# Substitutions in a minibinder against a DUF7124 domain-containing protein

Target, from unclassified Halobacteriales: MSVVHDSETGEMALAFSLTAVKRLANPAAAFEDARTWSRHVGIVGDDVAAIEAFVDRHGLQQDFEQGDRDRWLALAELAEASSAPRKVHVGAGPERRPFAEQAGWEYLIVDDAAAKAGWELTPPDEPADSRDRRDTGMPADEEGPLERLRRLFGG

Starting binder, 88 residues: SGLIEAFKSMPEEEKRRFLEAMFDAKVVKAFFKEVAKYFGGDDKAFFDEMNEFSVVILENAKEEGLNVEELRKALVEALRELRELFKQ

Modelled complex:
Amino acid sequence: MSVVHDSETGEMALAFSLTAVKRLANPAAAFEDARTWSRHVGIVGDDVAAIEAFVDRHGLQQDFEQGDRDRWLALAELAEASSAPRKVHVGAGPERRPFAEQAGWEYLIVDDAAAKAGWELTPPDEPADSRDRRDTGMPADEEGPLERLRRLFGG
Amino acid sequence: SGLIEAFKSMPEEEKRRFLEAMFDAKVVKAFFKEVAKYFGGDDKAFFDEMNEFSVVILENAKEEGLNVEELRKALVEALRELRELFKQ
């Protein structure tokens, strides 16, 4: 990790979600523009293969190597590793604000980020609620995670 | 139904005790490792759910006036260690 020792204000680590960057009418132009005032520009998200395909399709320069990390851990580790004075995560809707803030990032909805930066958006679709992944893996047996929680932590 | 709903349904005194215990990364790791048994080896789904759970308990810790930055460090350390463990 290179450290920028001149501590310039306005240096930013800018991480889009895939759904947010898909809202941009011209992702390549937005990335080129963002790079003039951001040290790192890239995409962090839940589907690394889909991100790589999008990056290749649009000829983007991706500054974040997420590897096998999930989105939240990737953001949290980048926040620890980056010396950028501001860390901004751009998402498609307001529901991911606590997600980003709890990983150590400021959060903007892509509409607000685009308005501030002068980036053109695609016409809006009905945005999907990004909470659809949360109810996986918990069985409906007699001893659920609540009873295990209580046994482990004195409940 | 799920881990997040189970936590939210806990009595307030139990929630507080749970949050206070989670400041130790070893405790977090042990708890998350136990939860992992319910994901049938689907590590991606497991880590996705633990991330959502982490956001919820950090928000609750903030509401309770607990040190959010310290709790986040414990959560991140535990998750980082589990990712390394699950690669083996």
């Amino acid at each position: 990790m290179s450290v920028v020792h001149d501590s310039e204000t306005g240096e930013m680590a800018l991480a889009f979600s895939l759904t947010a960057v898909k809202r941009l009418a011209n992702p390549a132009a937005a990335f080129e523009d963002a790079r003039t005032w951001s040290r790192h520009v890239g995409i962090v998200g839940d589907d690394v293969a889909a991100i790589e395909a999008f990056v290749d399709r649009h000829g983007l320069q991706q500054d974040f190597e997420q590897g096998d990390r999930d989105r939240w851990l990737a953001l949290a580790e980048l926040a620890e590793a980056s010396s950028a004075p501001r860390k901004v995560h751009v998402g498609a809707g307001p529901e991911r604000r606590p997600f980003a803030e709890q990983a150590g990032w400021e959060y903007l909805i892509v509409d607000d980020a685009a308005a501030k930066a002068g980036w053109e958006l695609t016409p809006p679709d009905e945005p999907a609620d990004s909470r659809d992944r949360r109810d996986t893996g918990m069985p409906a047996d007699e001893e659920g995670p609540l009873e295990r929680l209580r046994r482990l932590f004195g409940g | 139904s799920g881990l997040i709903e189970a936590f939210k349904s806990m009595p307030e005194e139990e929630k507080r005790r749970f949050l206070e215990a989670m400041f130790d990364a070893k405790v977090v790791k042990a708890f998350f490792k136990e939860v992992a048994k319910y994901f049938g080896g689907d590590d991606k789904a497991f880590f996705d759910e633990m991330n959502e759970f982490s956001v919820v308990i950090l928000e609750n810790a903030k509401e309770e006036g607990l040190n959010v930055e310290e709790l986040r460090k414990a959560l991140v350390e535990a998750l980082r260690e589990l990712r390394e463990l699950f690669k083996q």

The helical binder covers two main regions of the target. Its first three helices meet a mostly greasy stretch that includes target Met138, Leu146, Leu149 and Phe153. Helices 4 and 5 lie against target Trp72, Pro98, Phe99 and Gln102, with the acidic Asp70, Glu77 and Glu80 alongside.

All structures and binding outcomes here are computed, and none has been measured. Each candidate is built on, and compared with, the baseline, meaning the best design so far.

## Lys26→Glu and Asn60→Glu

Neither binder residue, in helices 3 and 4 respectively, touches the target consistently. The predicted effect is positive, and this candidate becomes the baseline. The glutamates make no lasting contact either. Binder Arg80 now packs against target Glu77, but the contacts do not really explain the gain.

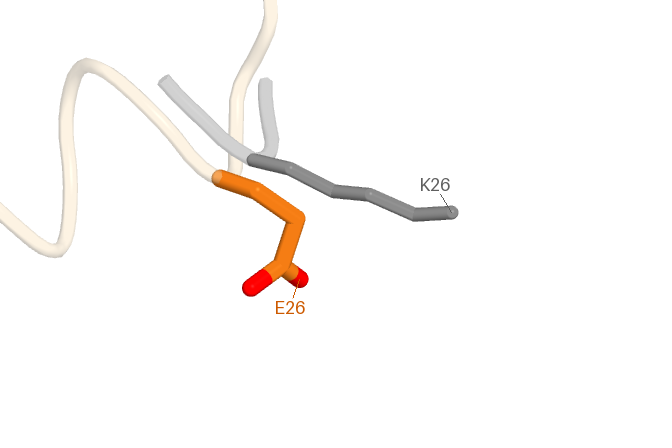
Lys26→Glu, with the old side chain in gray and the new in orange; target residues, blue in these close-ups, are too distant to appear. Here and below, any dashes link polar atoms that lie close in one sampled model; some don't hold up in repeat predictions, and the text doesn't count them.

## Asp48→Tyr, Glu49→Val and Glu59→Gln

In binder helix 4, Asp48 grazes target Asp70 and Glu49 grazes Thr136, while Glu59 rests on Pro98 and Gln102 and hydrogen-bonds to the latter. The modelled interface deteriorates sharply, so the baseline stands. No reliable binding pose emerges. Removing three negative charges from one helix may matter, though their effects cannot be separated.

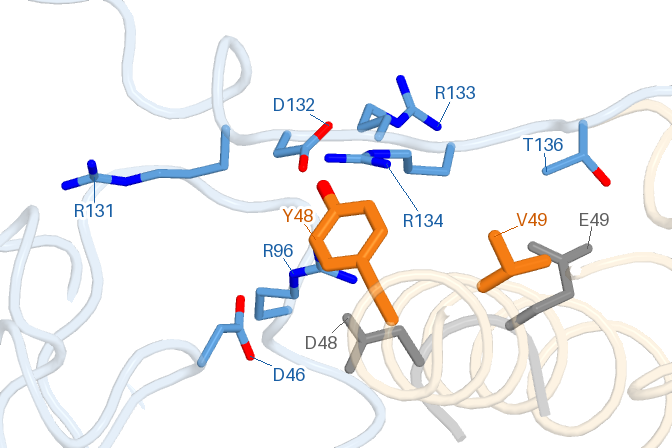
Asp48→Tyr and Glu49→Val, with target Asp46, Arg96 and the stretch from Arg131 to Thr136.

## Glu14→Asp and Glu34→Leu

Binder Glu14, in helix 2, forms a salt bridge with target Arg150, and Glu34, in helix 3, brushes Arg148. This candidate is a much poorer predicted binder and is dropped. Its position on the target is uncertain. The shorter aspartate may not reach Arg150, and leucine offers Arg148 no countercharge.

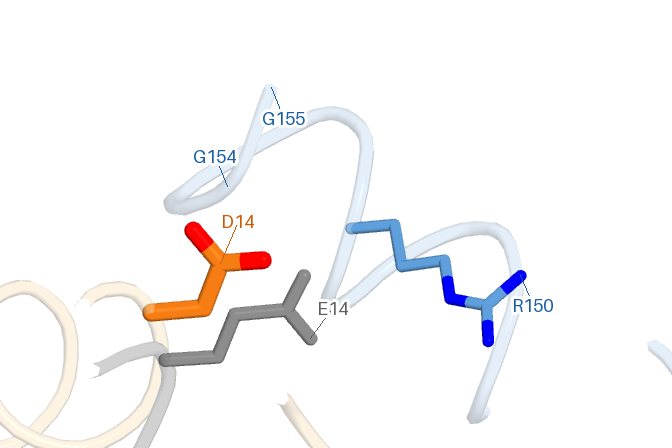
Glu14→Asp beside target Arg150, Gly154 and Gly155.

## Glu49→Arg

Binder Glu49 has only its glancing contact with target Thr136. Reversing its charge is predicted to destabilize the complex severely, and the baseline is kept. The binder no longer settles into a dependable pose. So light a contact cannot explain this, but the same target loop carries Arg134 and other arginines, which may favor an acid nearby. That would also fit the earlier candidate with valine here.

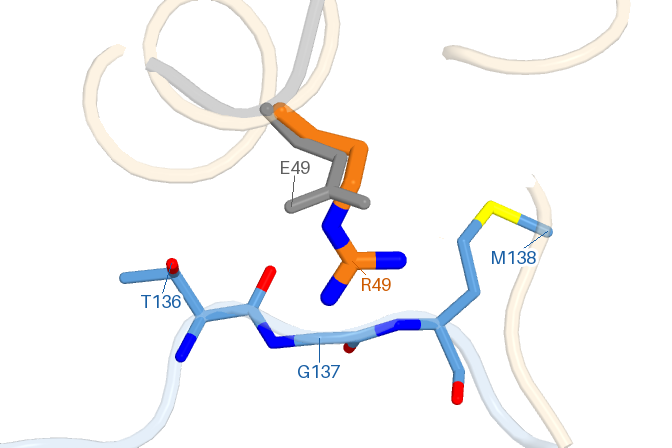
Glu49→Arg overlaid on the baseline pose, near target Thr136, Gly137 and Met138.

## Phe18→Asn and Arg83→Ile

Phe18, in binder helix 2, lies against target Leu149, and Arg83, in helix 5, against Arg69 and Leu73. The predicted effect is strongly negative, and neither substitution is retained. With no trustworthy pose, two explanations remain open: asparagine is small and polar for a greasy patch, and isoleucine removes a positive charge near target Asp68 and Asp70.

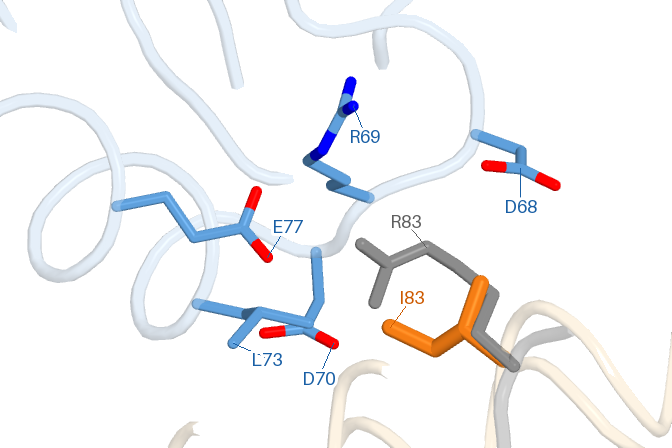
Arg83→Ile overlaid on the baseline pose, with target Asp68, Arg69, Asp70, Leu73 and Glu77.

## Phe39→Leu, Val55→Ala and Leu79→Arg

Binder Phe39, in helix 3, covers target Thr136 and Met138. Val55, in helix 4, nestles among Trp72, Pro98, Phe99 and Gln102, and Leu79, in helix 5, also touches Trp72. The result is a far poorer predicted binder, which is set aside. It cannot be placed with confidence. All three substitutions reduce nonpolar surface, and any of them could be responsible.

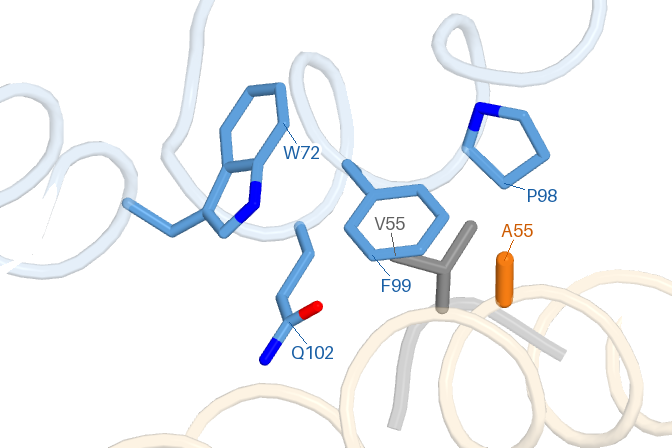
Val55→Ala among target Trp72, Pro98, Phe99 and Gln102.

## Val76→Ala, Leu79→Tyr and Arg80→Pro

Along binder helix 5, Val76 contacts target Trp72 and Leu73, Leu79 contacts Trp72, and Arg80 forms salt bridges with Glu77 and Glu80. Together the substitutions are predicted to destabilize the complex greatly, leaving the baseline unchanged. No convincing pose remains. Proline is a plausible cause, since it removes the charge and tends to break helices, but the altered packing at 76 and 79 may contribute.

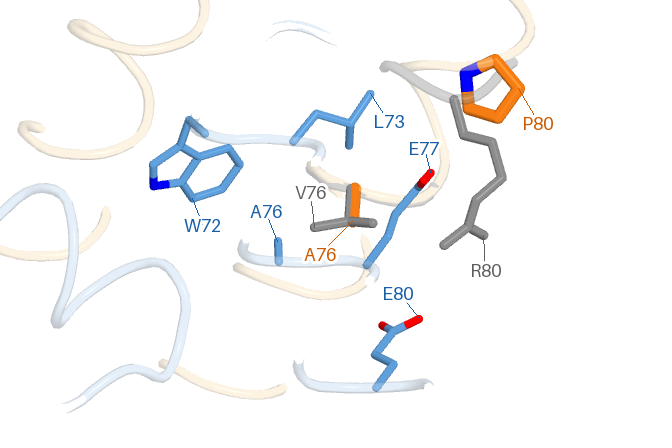
Val76→Ala and Arg80→Pro overlaid on the baseline pose, facing target Trp72, Leu73, Ala76, Glu77 and Glu80.

## Phe31→Val, Arg72→Met and Lys87→Phe

Binder Phe31, in helix 3, leans on target Leu149. In helix 5, Arg72 lies along target Gln102 and Ala103 and hydrogen-bonds to the Gln102 backbone, while Lys87 pairs with Asp68. The modelled interface deteriorates badly, and the candidate is discarded. Its pose is unresolved. Valine probably covers less of Leu149, and neither methionine nor phenylalanine can replace the polar contacts.

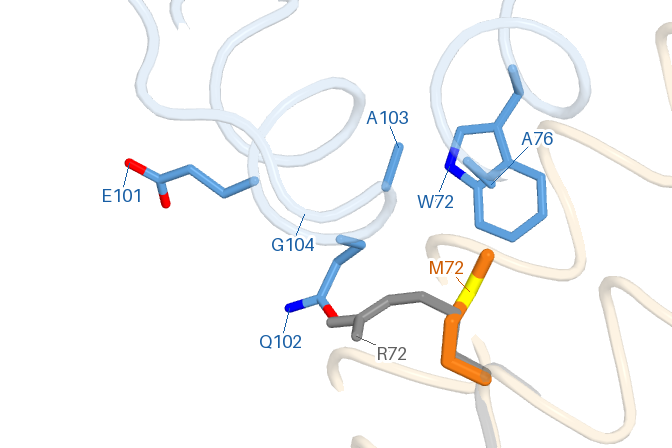
Arg72→Met overlaid on the baseline pose, near target Glu101, Gln102, Ala103 and Gly104.

## Ala45→Gly and Leu58→Ser

Both are in binder helix 4, where Ala45 has no regular target contact and Leu58 packs against Trp72 and Gln102. The predicted effect is negative, so the baseline stays.

Ser58 hydrogen-bonds to target Gln102, and Gly45 remains out of contact. Binder Asn51 and Glu52 gain contact with Phe99, but Ser54 and Val55 leave Trp72, and Glu52 loses its salt bridge to Arg96. The new hydrogen bond may not repay the lost packing, and glycine may also loosen the helix.

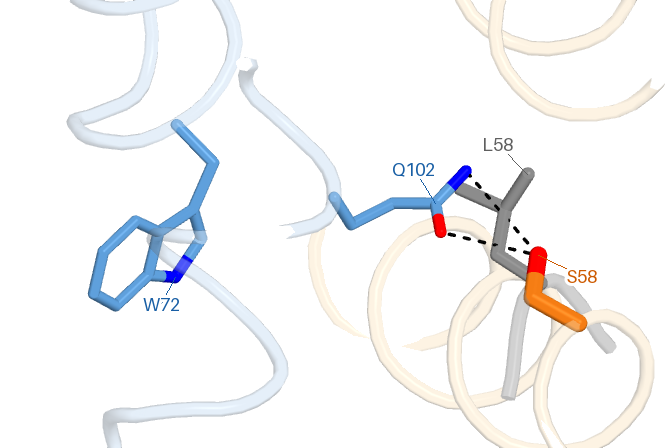
Leu58→Ser next to target Trp72 and Gln102.

## Asn51→Ile and Leu58→Phe

Binder Asn51, in helix 4, hydrogen-bonds to target Asp70 and touches Trp72, while Leu58 contacts Trp72 and Gln102. This pair gives a much poorer predicted binder and is not carried forward. The placement is unreliable. Isoleucine cannot make the hydrogen bond, and the combined bulk may crowd Trp72.

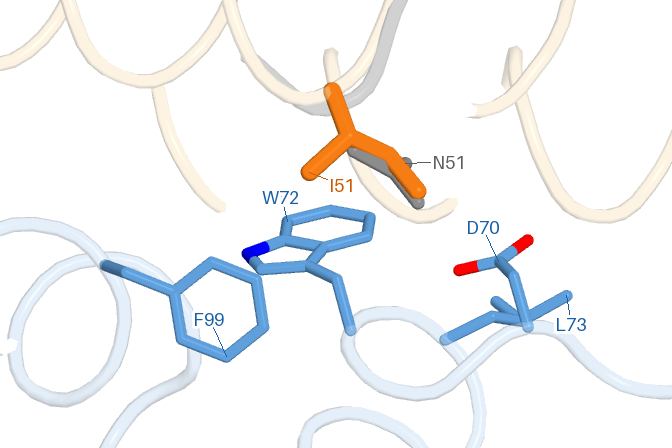
Asn51→Ile with target Asp70, Trp72, Leu73 and Phe99.

## Glu59→Lys and Arg80→Ile

Binder Glu59 sits against target Pro98 and hydrogen-bonds to Gln102, and binder Arg80 bridges to Glu77 and Glu80. The pair is predicted to destabilize the complex heavily, and the baseline holds. No credible pose is found. Lysine cannot accept a hydrogen bond as glutamate does, and isoleucine cannot pair with the acids, so either could account for the loss.

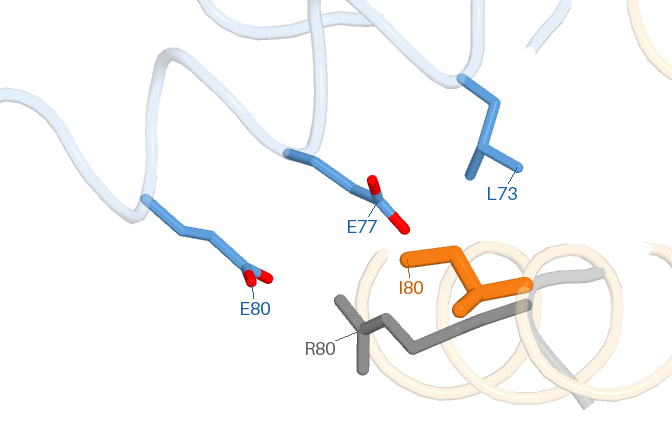
Arg80→Ile overlaid on the baseline pose, opposite target Leu73, Glu77 and Glu80.

## Ala45→Ser and Arg80→Met

Binder Ala45 is clear of the target, whereas Arg80 holds its salt bridges with Glu77 and Glu80. The modelled interface deteriorates, and both substitutions are dropped.

Ser45 makes no persistent contact. Met80 packs against target Ala76, Glu77 and Glu80, suggesting that a long, flexible side chain fits here but misses the charge pairing. Elsewhere, binder Asn51 and Glu52 meet target Phe99, while Val27 loses Phe153, Glu52 loses Arg96, and Ser54 trades Trp72 for Gln102.

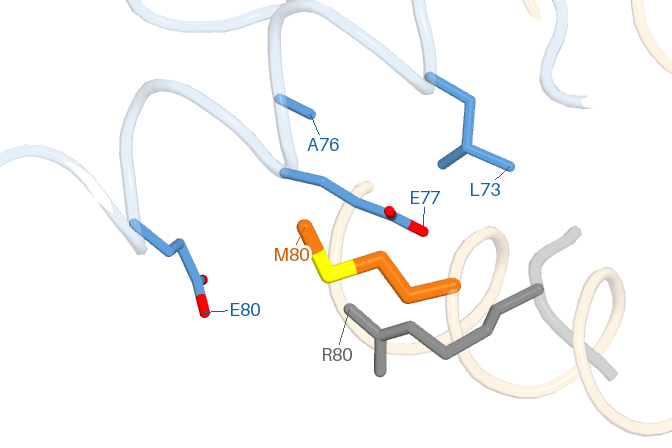
Arg80→Met against target Leu73, Ala76, Glu77 and Glu80.

## Phe31→Leu, Glu34→Asp and Arg80→His

Binder Phe31 contacts target Leu149, Glu34 just reaches Arg148, and Arg80 pairs with Glu77 and Glu80. The predicted effect is large and negative, so the baseline remains. The pose is again uncertain. Each substitution looks conservative, but all shorten the side chain, and histidine is mostly uncharged at neutral pH. Lost reach is a plausible shared cause.

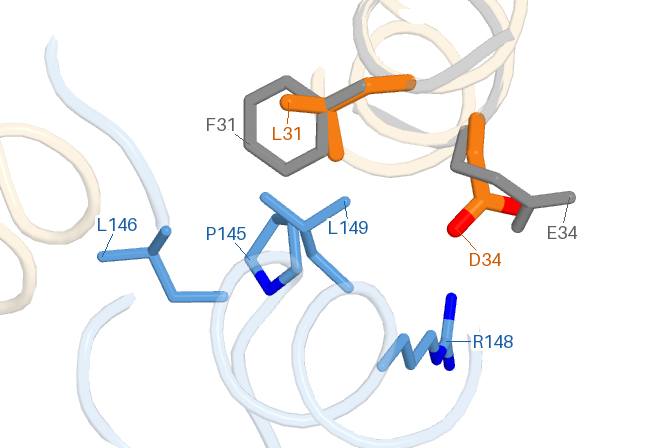
Phe31→Leu and Glu34→Asp overlaid on the baseline pose, with target Pro145, Leu146, Arg148 and Leu149.

## Val55→Thr

Binder Val55 is surrounded by target Trp72, Pro98, Phe99 and Gln102. This substitution alone makes a far poorer predicted binder, and valine stays. No well-defined pose survives. Threonine has nearly valine's shape but swaps a methyl for a hydroxyl, so the pocket probably needs nonpolar surface. That reading also fits the earlier candidate with the smaller alanine.

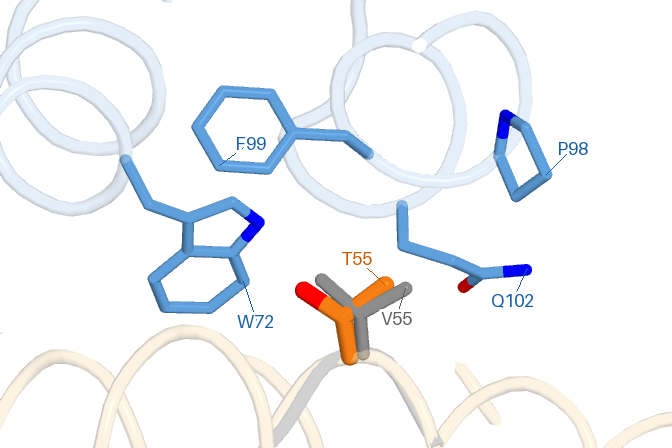
Val55→Thr overlaid on the baseline pose, among target Trp72, Pro98, Phe99 and Gln102.

## Glu52→Met, Leu58→Phe and Leu79→Arg

Binder Glu52, in helix 4, forms a salt bridge with target Arg96. Leu58 touches Trp72 and Gln102, and Leu79 touches Trp72. The modelled interface improves, and all three substitutions enter the baseline.

The pose shifts. Met52 packs on target Phe99, Phe58 rests on Gln102, and Arg79 forms a salt bridge with Asp70. Binder Asn51 gives up its hydrogen bond to Asp70 and gains Phe99, Val76 meets target Ala76, and Ser54 and Val55 leave Trp72. Binder Glu59 comes close to the like-charged Glu101.

A greasy partner for Phe99 and a countercharge for Asp70 both make chemical sense, but no single substitution can be credited. Phe58 and Arg79 each appeared in a much poorer predicted binder earlier, so either other substitutions caused those losses or these two depend on their context.

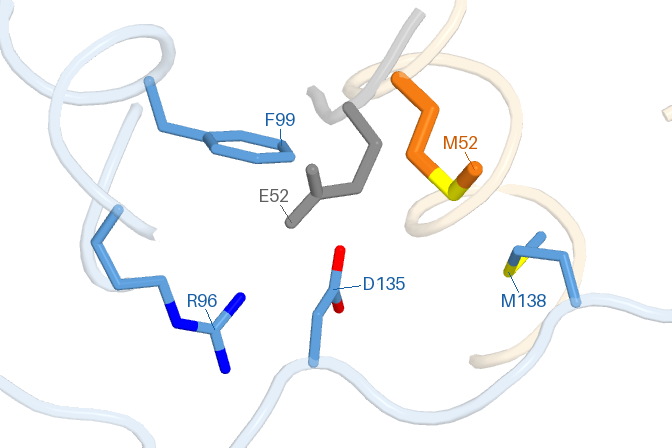
Glu52→Met with target Arg96, Phe99, Asp135 and Met138.

## Asn51→Ser

In the shifted pose, binder Asn51 touches target Trp72 and Phe99. Serine is predicted to stabilize the complex and is carried forward. Ser51 keeps only the Phe99 contact. Binder Arg83 gains packing on target Leu73 but loses a hydrogen bond to the Asp68 backbone, and Arg80 loses its packing on Glu77 while keeping the salt bridge.

With asparagine no longer bonded to Asp70, a smaller residue may simply fit better. The earlier isoleucine result is consistent with this, though it involved another pose and a second substitution.

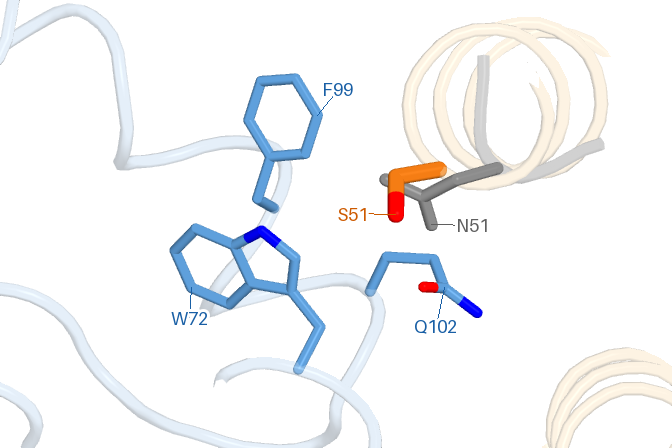
Asn51→Ser beside target Trp72, Phe99 and Gln102.

## The resulting design

The best design carries Lys26→Glu, Asn51→Ser, Glu52→Met, Leu58→Phe, Asn60→Glu and Leu79→Arg. It is a much better predicted binder than the starting design, and its interface is modelled with confidence.

Final binder: SGLIEAFKSMPEEEKRRFLEAMFDAEVVKAFFKEVAKYFGGDDKAFFDEMSMFSVVIFEEAKEEGLNVEELRKALVEARRELRELFKQ

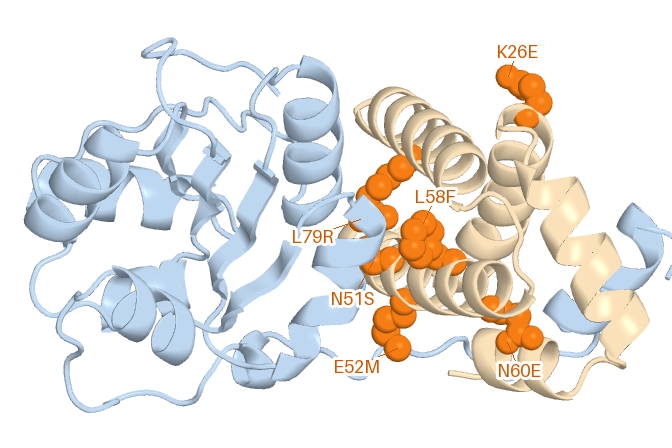
The final complex, with the target in pale blue, the binder in pale orange and the substituted side chains as orange spheres.

## What this target wants from a binder

The predictions favor nonpolar cover for target Pro98 and Phe99. Binder Val55 has the clearest evidence, with Met52 and a small Ser51 beside it and Phe58 on target Gln102. Direct packing on target Trp72 appears dispensable in the final pose.

They also favor basic side chains along binder helix 5: Arg79 and Arg83 for target Asp70, Arg80 for Glu77 and Glu80, and Lys87 for Asp68. Binder Arg72 supplies hydrogen bonds to the backbone of target Glu101 and Gln102.

In the other region, the model places binder Phe18 and Phe31 on target Leu149, and Tyr38 and Phe39 on Met138. Binder Glu14 and Glu34 pair with target Arg150 and Arg148. Support for keeping these aromatics and long acids comes from the modelled contacts and from combined substitutions, so it is less certain for any one position.

The predictions argue most directly against a polar residue at binder position 55 and a positive charge at 49, even though Glu49 hardly touches the target. More tentatively, they disfavor shrinking the phenylalanines, shortening the glutamates at 14 and 34, and removing the charge of Arg80.